Interviewer: How does a nanobody grip a site where charged helix residues sit beside hydrophobic side chains and an exposed strand backbone? Our target is a DUF2493 domain-containing protein from Xanthocytophaga.

Target sequence: MRLAITGSRSIQECAELQEELERLPITEMIHGGAAGVDQLAAAWAISKGIKVTEIKPDYTTYGAGAPHIRNSEIVKQADKVLACWDGESKGTASTIKKAEANGKLLKVITYKPEKQIEQPPEQLELW

Starting nanobody: QVQLVESGGGLVQPGGSLRLSCAASGFISGIFSMGWYRQAPGKQRELVARFYSDGDTNYADSVKGRFTISGDNAKNTVYLQMNSLKPEDTAVYYCNALRISSGRGGYNERYWGQGTQVTVSS

Predicted starting complex, target first:
């Protein structure tokens, strides 16, 4: 199965994504080269010896429309699309819509990253 | 836990019009999209039109310019206005909803209506 991965740039870890990927008969992973989910999935696929195809936007040819065209090409090349979505990112929502319209949406994993807890520097000063 | 109720099917002459309705009830929070599929005897079910929660729409090429999907959020209902109907539009039309739940480890579910028959014949 040729699997496209789409997802939010904000997601830097997602055990649920890895669990789903381990269950699927993947022969090729296709992604858009974005931060977050794309990099998590690409690293996983490389570790498994799975073919990875990256499709970046072609701004030279398509200008401001390049991301939309790239996302359509990702969906076109894939058999199924797996999304990992923070519920907010518009680019991921757009690719989910394209996948659904073409009957290729496999699953949407929702995940909202936890905020980093920052320790105030002054708490290290005693007394 | 989403129930979909379709209405508006029937028999019309070629060139006629019909308006399908699909009302969603139950746990409707998180509905991402609603739309219409159709299936003629001996054929695969195919997408007709979808309406997304942000107002976007999508149409099959075979119906562009003739069919219009719209939504009424106050009634949790989508409508399919079908104009200039042709015999090849004859099929059972199914409403479908995609719900995407929020939060970590959320899930998505698809719901189907019972289907409504549309017949375009002289």
């Amino acid at each position: 199965m040729r699997l496209a991965i789409t997802g939010s740039r904000s997601i830097q870890e997602c055990a649920e994504l890895q669990e789903e990927l381990e269950r699927l008969p993947i022969t090729e992973m296709i992604h858009g080269g974005a931060a977050g989910v794309d990099q998590l999935a690409a690293a996983w696929a490389i570790s498994k010896g799975i073919k990875v195809t990256e499709i970046k936007p072609d701004y030279t040819t398509y200008g401001a429309g390049a991301p939309h065209i790239r996302n359509s090409e990702i969906v076109k090349q894939a058999d199924k699309v797996l999304a990992c979505w923070d519920g907010e990112s518009k680019g991921t929502a757009s690719t989910i819509k394209k996948a659904e319209a073409n009957g290729k949406l496999l699953k949407v994993i929702t995940y909202k990253p936890e905020k980093q807890i920052e320790q105030p520097p002054e708490q290290l000063e005693l007394w | 836990q989403v129930q979909l109720v379709e209405s508006g099917g029937g028999l019309v002459q070629p060139g006629g019009s019909l308006r399908l309705s699909c009302a969603a009830s139950g746990f409707i929070s998180g509905i991402f999209s609603m739309g219409w599929y159709r299936q003629a005897p001996g054929k695969q079910r195919e997408l007709v039109a979808r309406f997304y929660s942000d107002g976007d729409t999508n149409y099959a090429d075979s119906v562009k310019g003739r069919f219009t999907i719209s939504g009424d959020n106050a009634k949790n209902t989508v409508y399919l206005q079908m104009n200039s109907l042709k015999p090849e539009d004859t099929a059972v039309y199914y409403c479908n909803a995609l719900r995407i739940s929020s939060g970590r480890g959320g899930y998505n579910e698809r719901y189907w209506g019972q289907g409504t028959q549309v017949t375009v014949s002289s």

Designer: It has to cover the oily patches while giving partners to any polar groups it takes out of water. All structures and binding outcomes here are computed, not measured. Numbering runs sequentially along each chain, not by an antibody scheme, and each variant is compared with its parent, the best design so far.

Interviewer: What do p.Ser101Thr and p.Gly103Thr do in the binder's CDR3 loop?

Designer: Predicted binding is about the same, so the parent stays. Both positions start with backbone hydrogen bonds to target Thr110. Thr101 keeps its bond, while Thr103 only grazes that residue, and binder Gly106 loses its bond there.

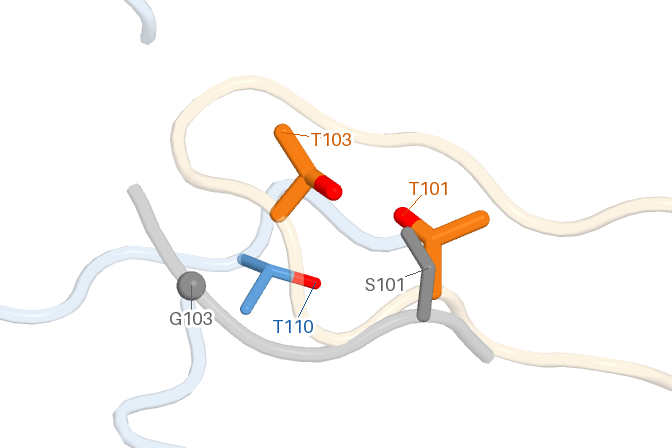
p.Ser101Thr and p.Gly103Thr beside target Thr110, with old side chains gray, new ones orange and target residues blue. In every panel, a dashed line is a polar contact in that particular model; the text follows the consensus of the predictions, so the two can differ.

Interviewer: And p.Gly105Met with p.Arg110Leu, also in CDR3?

Designer: A large predicted loss, with no reliable pose. In the parent, Gly105 pairs backbones with target Thr110, and Arg110 forms a salt bridge with target Glu100. Losing either glycine's flexibility or arginine's polar tip could be responsible.

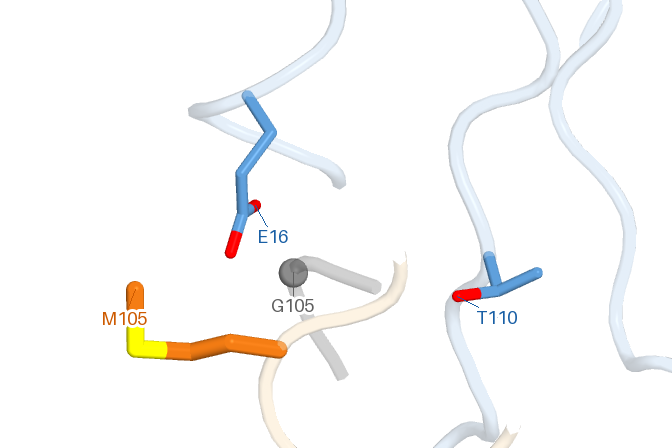
p.Gly105Met laid onto the parent's pose, with target Glu16 and Thr110.

Interviewer: What about p.Ser102Ile with p.Asn108Asp in that loop?

Designer: Predicted binding is stronger, and this becomes the parent. Ser102 brushes only target Thr110, whereas Ile102 also lightly reaches Trp85, Gly87 and Lys112. Asp108 keeps asparagine's contacts with target Lys107 and Val108 and adds a backbone-to-backbone hydrogen bond with Val108. Binder Arg110 trades its salt bridge for a bond to target Leu105's backbone. Better strand pairing may help, but neither replacement can take sole credit.

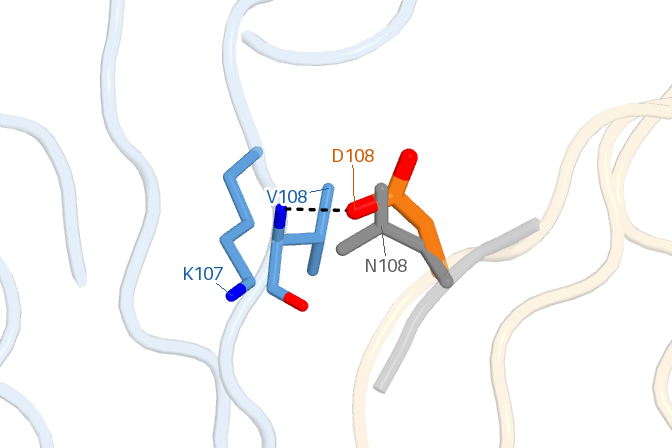
p.Asn108Asp with target Lys107 and Val108, the old binder laid onto the new pose.

Interviewer: How does p.Tyr52Arg fare in CDR2?

Designer: Predicted binding is much weaker, and the binder cannot be placed confidently. Tyr52 rests against Lys97 on the target's helix. Arginine removes the ring and probably brings like charges together.

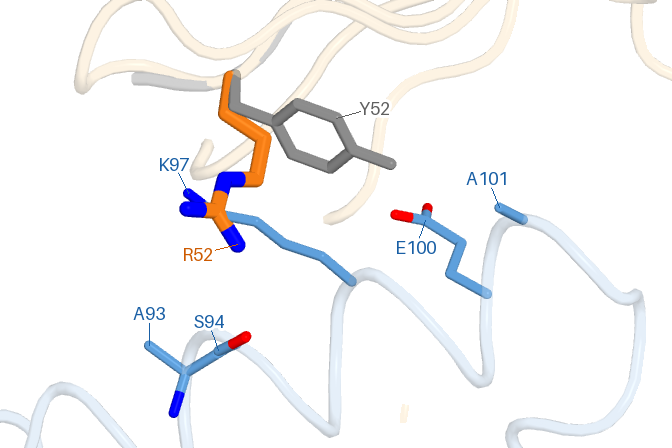
p.Tyr52Arg laid onto the parent's pose, with target Ala93, Ser94, Lys97, Glu100 and Ala101.

Interviewer: And p.Ser53Trp in CDR2 with p.Asp108Trp?

Designer: The predicted loss is large, and the pose is uncertain. The parent's Ser53 skims Leu126 and Trp127 at the target's tail, while Asp108 lies along the target strand. Tryptophan may be too bulky at either position.

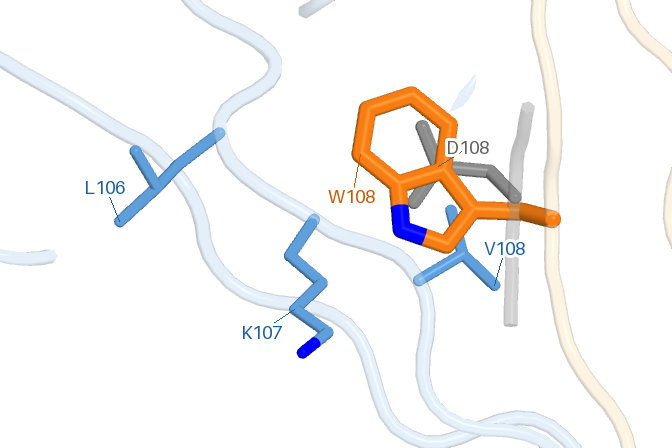
p.Asp108Trp with target Leu106, Lys107 and Val108.

Interviewer: What happens with p.Gly30Lys and p.Met34Tyr in CDR1?

Designer: Predicted binding is essentially unchanged, and neither is kept. Gly30 grazes target Leu124, while Lys30 finds no steady partner. Tyr34 lies against target Leu126 and Trp127 just as methionine does, suggesting that either side chain suits these hydrophobic residues.

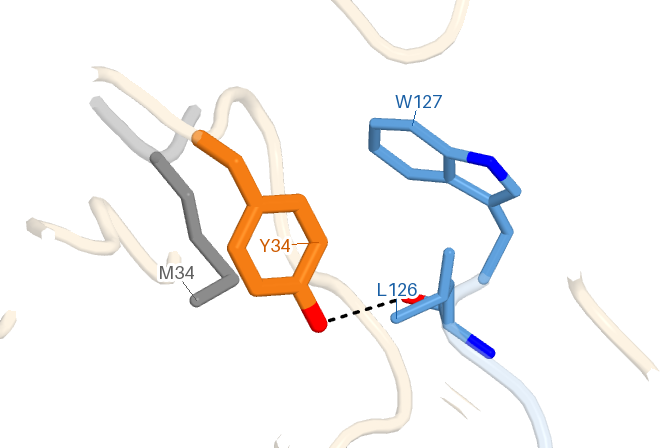
p.Met34Tyr with target Leu126 and Trp127.

Interviewer: What about p.Asp108Gly alone?

Designer: It brings a large predicted loss. Glycine retains the backbone pairing with target Val108 but gives up the packing against Lys107 and Val108 and the other hydrogen bond. The pose shifts, and binder Met34 and Phe51 lose contacts with the target's tail. Backbone pairing alone seems insufficient here.

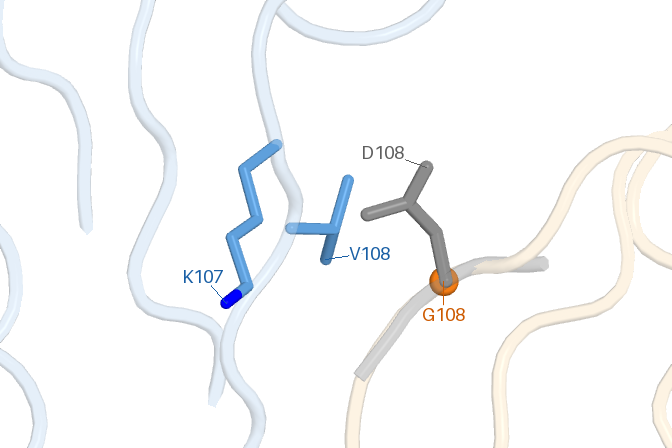
p.Asp108Gly with target Lys107 and Val108.

Interviewer: And p.Ile28Leu with p.Phe32Thr in CDR1?

Designer: Predicted binding is far weaker. Leu28 turns faint contacts with target Leu124 and Leu126 into packing and pairs backbones with Gln123. Thr32, however, leaves the target patch of Trp85, Ile96 and Lys97 that phenylalanine covers, and merely brushes Trp127. The missing ring is the likelier cause, though it isn't isolated.

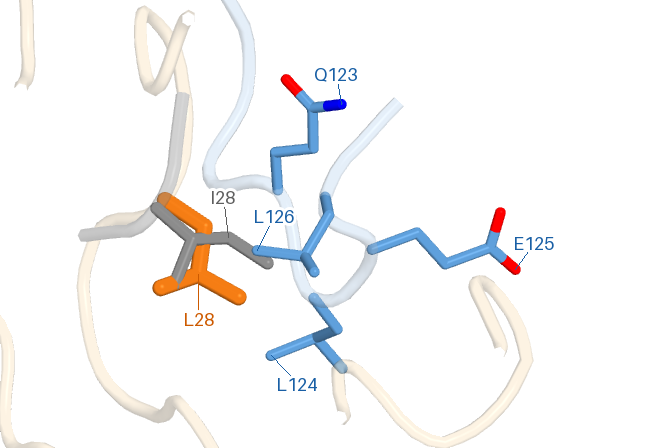
p.Ile28Leu with target Gln123, Leu124, Glu125 and Leu126.

Interviewer: How about p.Ser33Val in CDR1 with p.Ser53Asp?

Designer: A large predicted loss, without a dependable pose. Valine lacks the hydroxyl with which Ser33 bonds to target Glu100, and Asp53 would put a charge near target Leu126 and Trp127. Either could be costly.

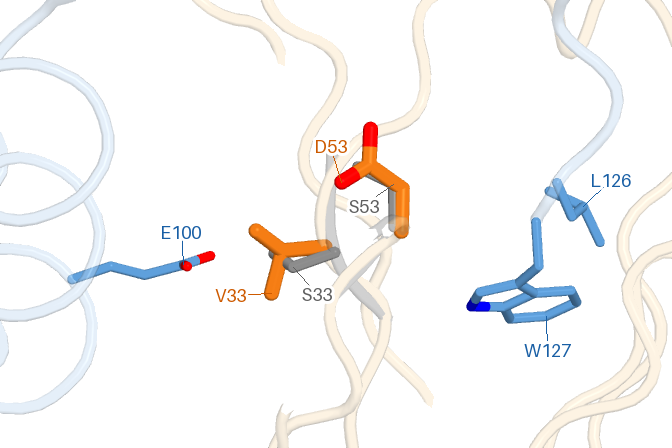
p.Ser33Val and p.Ser53Asp laid onto the parent's pose, with target Glu100, Leu126 and Trp127.

Interviewer: What do p.Leu98Gly and p.Arg104Pro do in CDR3?

Designer: They make predicted binding much weaker and leave the pose unresolved. In the parent, Leu98 rests on target Glu100 and Arg104 on target Tyr111. Glycine removes a packing side chain, and proline may distort the loop.

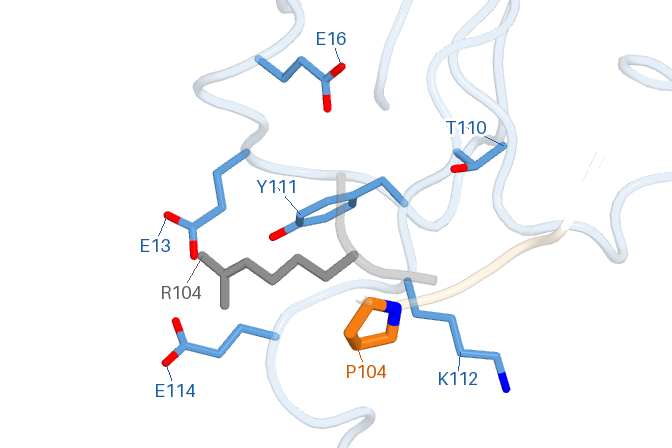
p.Arg104Pro with target Glu13, Glu16, Thr110, Tyr111, Lys112 and Glu114.

Interviewer: And p.Tyr52Gln with p.Asp56Arg in CDR2?

Designer: Predicted binding is far weaker, with no trustworthy placement. Both parent residues hold target Lys97, Tyr52 by packing and Asp56 by a salt bridge. Removing the ring while reversing the charge plausibly dismantles that cradle.

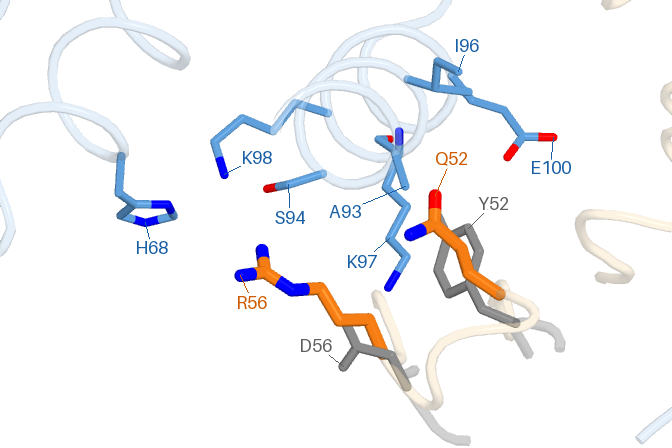
p.Tyr52Gln and p.Asp56Arg laid onto the parent's pose, with target residues including Lys97, Lys98 and Glu100.

Interviewer: How does p.Asp108Phe compare with the parent?

Designer: Its predicted binding is weaker. The ring spreads across target Leu105 through Val108, but aspartate's hydrogen bonds disappear, as do those from binder Gly106 to target Thr110. Broader packing apparently doesn't compensate.

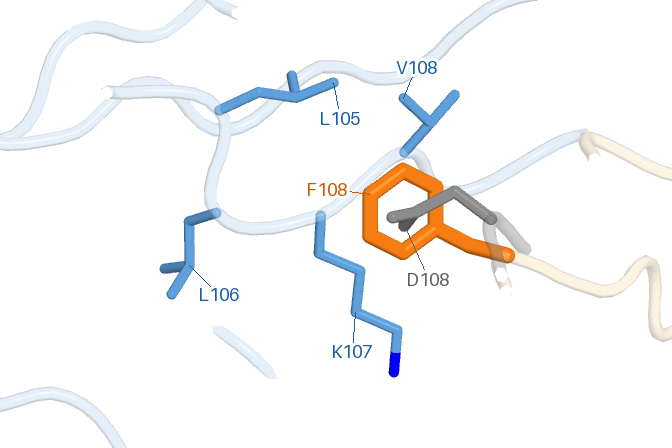
p.Asp108Phe with target Leu105, Leu106, Lys107 and Val108.

Interviewer: And p.Ser101Leu?

Designer: A predicted gain, making this the new parent. Leucine keeps the backbone bond to target Thr110 and adds packing against target Ile117. Binder Gly103 and Arg104 gain backbone pairing with target Lys112, and Arg104 with Lys115 too. The hydrophobic contact may help settle this target loop against CDR3.

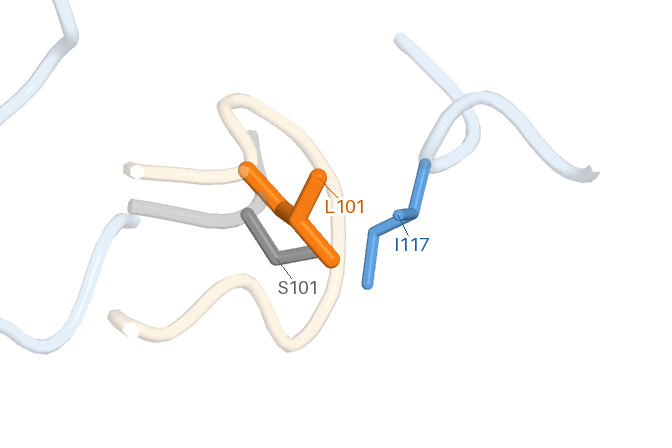
p.Ser101Leu with target Ile117.

Interviewer: What about p.Tyr52Thr?

Designer: The predicted loss is large. Threonine still touches target Lys97, but the pose shifts. New contacts form elsewhere, while binder Leu101 leaves target Ile117 and Gly103 loses target Lys112. The larger ring may help set the binder's orientation.

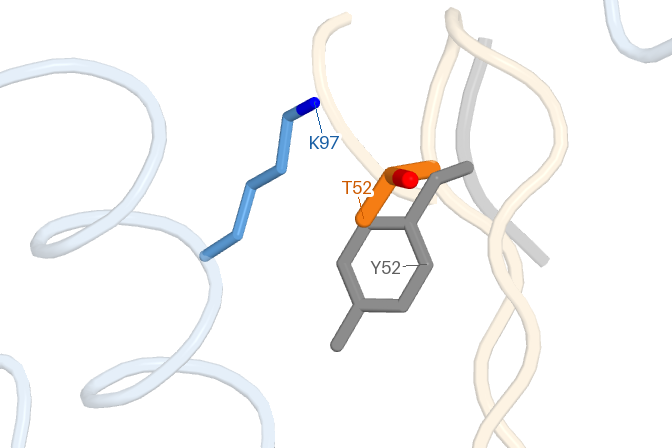
p.Tyr52Thr with target Lys97, the old binder laid onto the new pose.

Interviewer: And p.Asp108Glu?

Designer: Predicted binding is much weaker. Glutamate keeps the charge and the packing against target Lys107 and Val108, yet loses the hydrogen bonds to Val108. Binder Leu101 and Gly103 lose contacts too. One extra methylene seems enough to disturb the loop's fit.

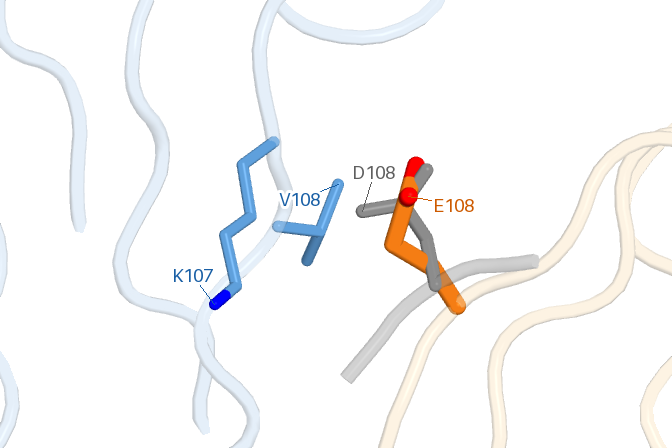
p.Asp108Glu with target Lys107 and Val108.

Interviewer: How does p.Phe27Leu fare in CDR1?

Designer: Predicted binding holds level, so the parent stays. Phe27 lies against target Glu118, Gln119 and Pro120, whereas leucine has no steady contact. New contacts from other binder residues to target Leu124 and Trp127 may compensate.

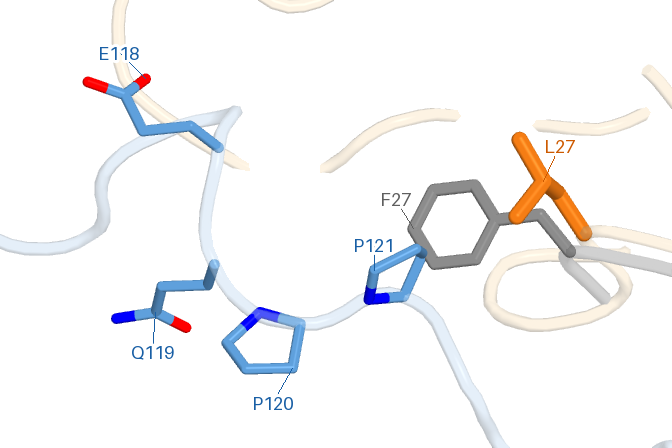
p.Phe27Leu with target Glu118, Gln119, Pro120 and Pro121.

Interviewer: What about p.Phe32Glu with p.Ile102Tyr?

Designer: A large predicted loss, in a different pose. Both parent residues pack around target Trp85. Glu32 instead bonds to target Ser72 and Lys98, while Tyr102 meets target Val75, Lys76 and Asn102. A charge probably suits the original hydrophobic patch poorly, though tyrosine's bulk may contribute.

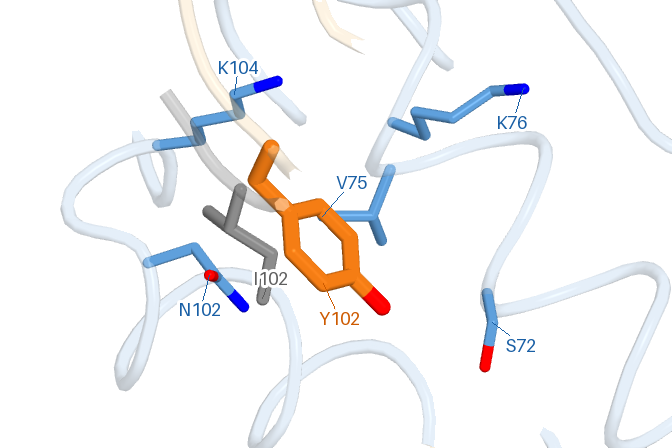
p.Ile102Tyr with target Ser72, Val75, Lys76, Asn102 and Lys104, the old binder laid onto the new pose.

Interviewer: And p.Asn96Arg with p.Tyr107Phe in CDR3?

Designer: Predicted binding is weaker. Arg96 turns a glancing contact with target Glu100 into a salt bridge. The ring at 107 moves from target Ile117 to Glu20, Lys107 and Ile109, and binder Leu101 also loses Ile117. That rearrangement may outweigh the bridge, but either replacement could cause it.

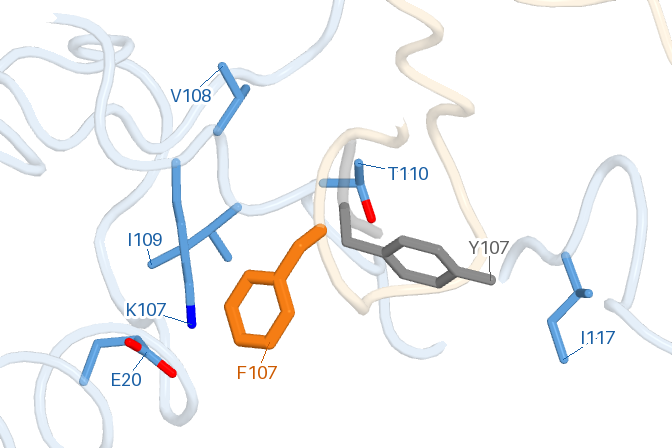
p.Tyr107Phe with target residues including Glu20, Lys107, Ile109 and Ile117.

Interviewer: Which design comes out best?

Designer: The one carrying p.Ser101Leu, p.Ser102Ile and p.Asn108Asp. Its predicted binding is far stronger than the starting nanobody's, and its interface is modelled with confidence.

Final sequence: QVQLVESGGGLVQPGGSLRLSCAASGFISGIFSMGWYRQAPGKQRELVARFYSDGDTNYADSVKGRFTISGDNAKNTVYLQMNSLKPEDTAVYYCNALRILIGRGGYDERYWGQGTQVTVSS

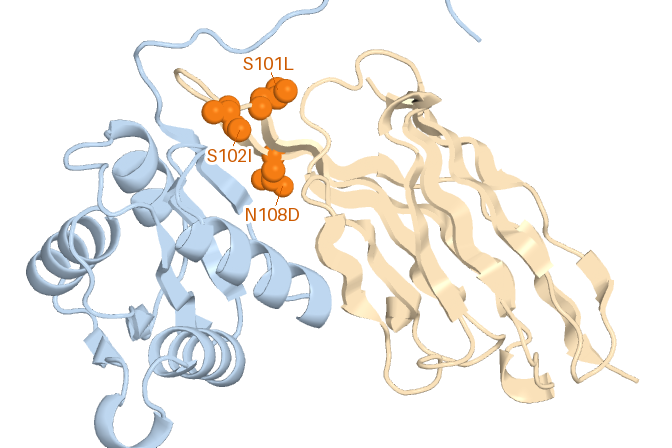
The final complex, with the target pale blue, the binder pale orange and side chains that differ from the start as orange spheres.

Interviewer: So what does this target want from a binder?

Designer: The predictions favor a CDR3 that hydrogen-bonds along target Val108, Thr110 and Lys112. Aspartate is preferred at binder position 108, where glycine, phenylalanine and even glutamate each weaken predicted binding. Hydrophobic side chains accompany that pairing, with binder Leu101 on target Ile117, and Ile100 and Ile102 on target Trp85.

At the helix, the favored design surrounds target Lys97 with aromatic Tyr52 and acidic Asp54 and Asp56. Binder Phe32 covers target Trp85 and Ile96, while binder Ser33, Arg50 and Leu98 offer target Glu100 a hydroxyl, a positive charge and packing. Of these, only Tyr52 is tested alone.

The predictions argue against replacing that ring with a small or positive side chain, or trading strand hydrogen bonds for bulk. Binder positions 27, 30 and 34, near the target's tail, appear more tolerant.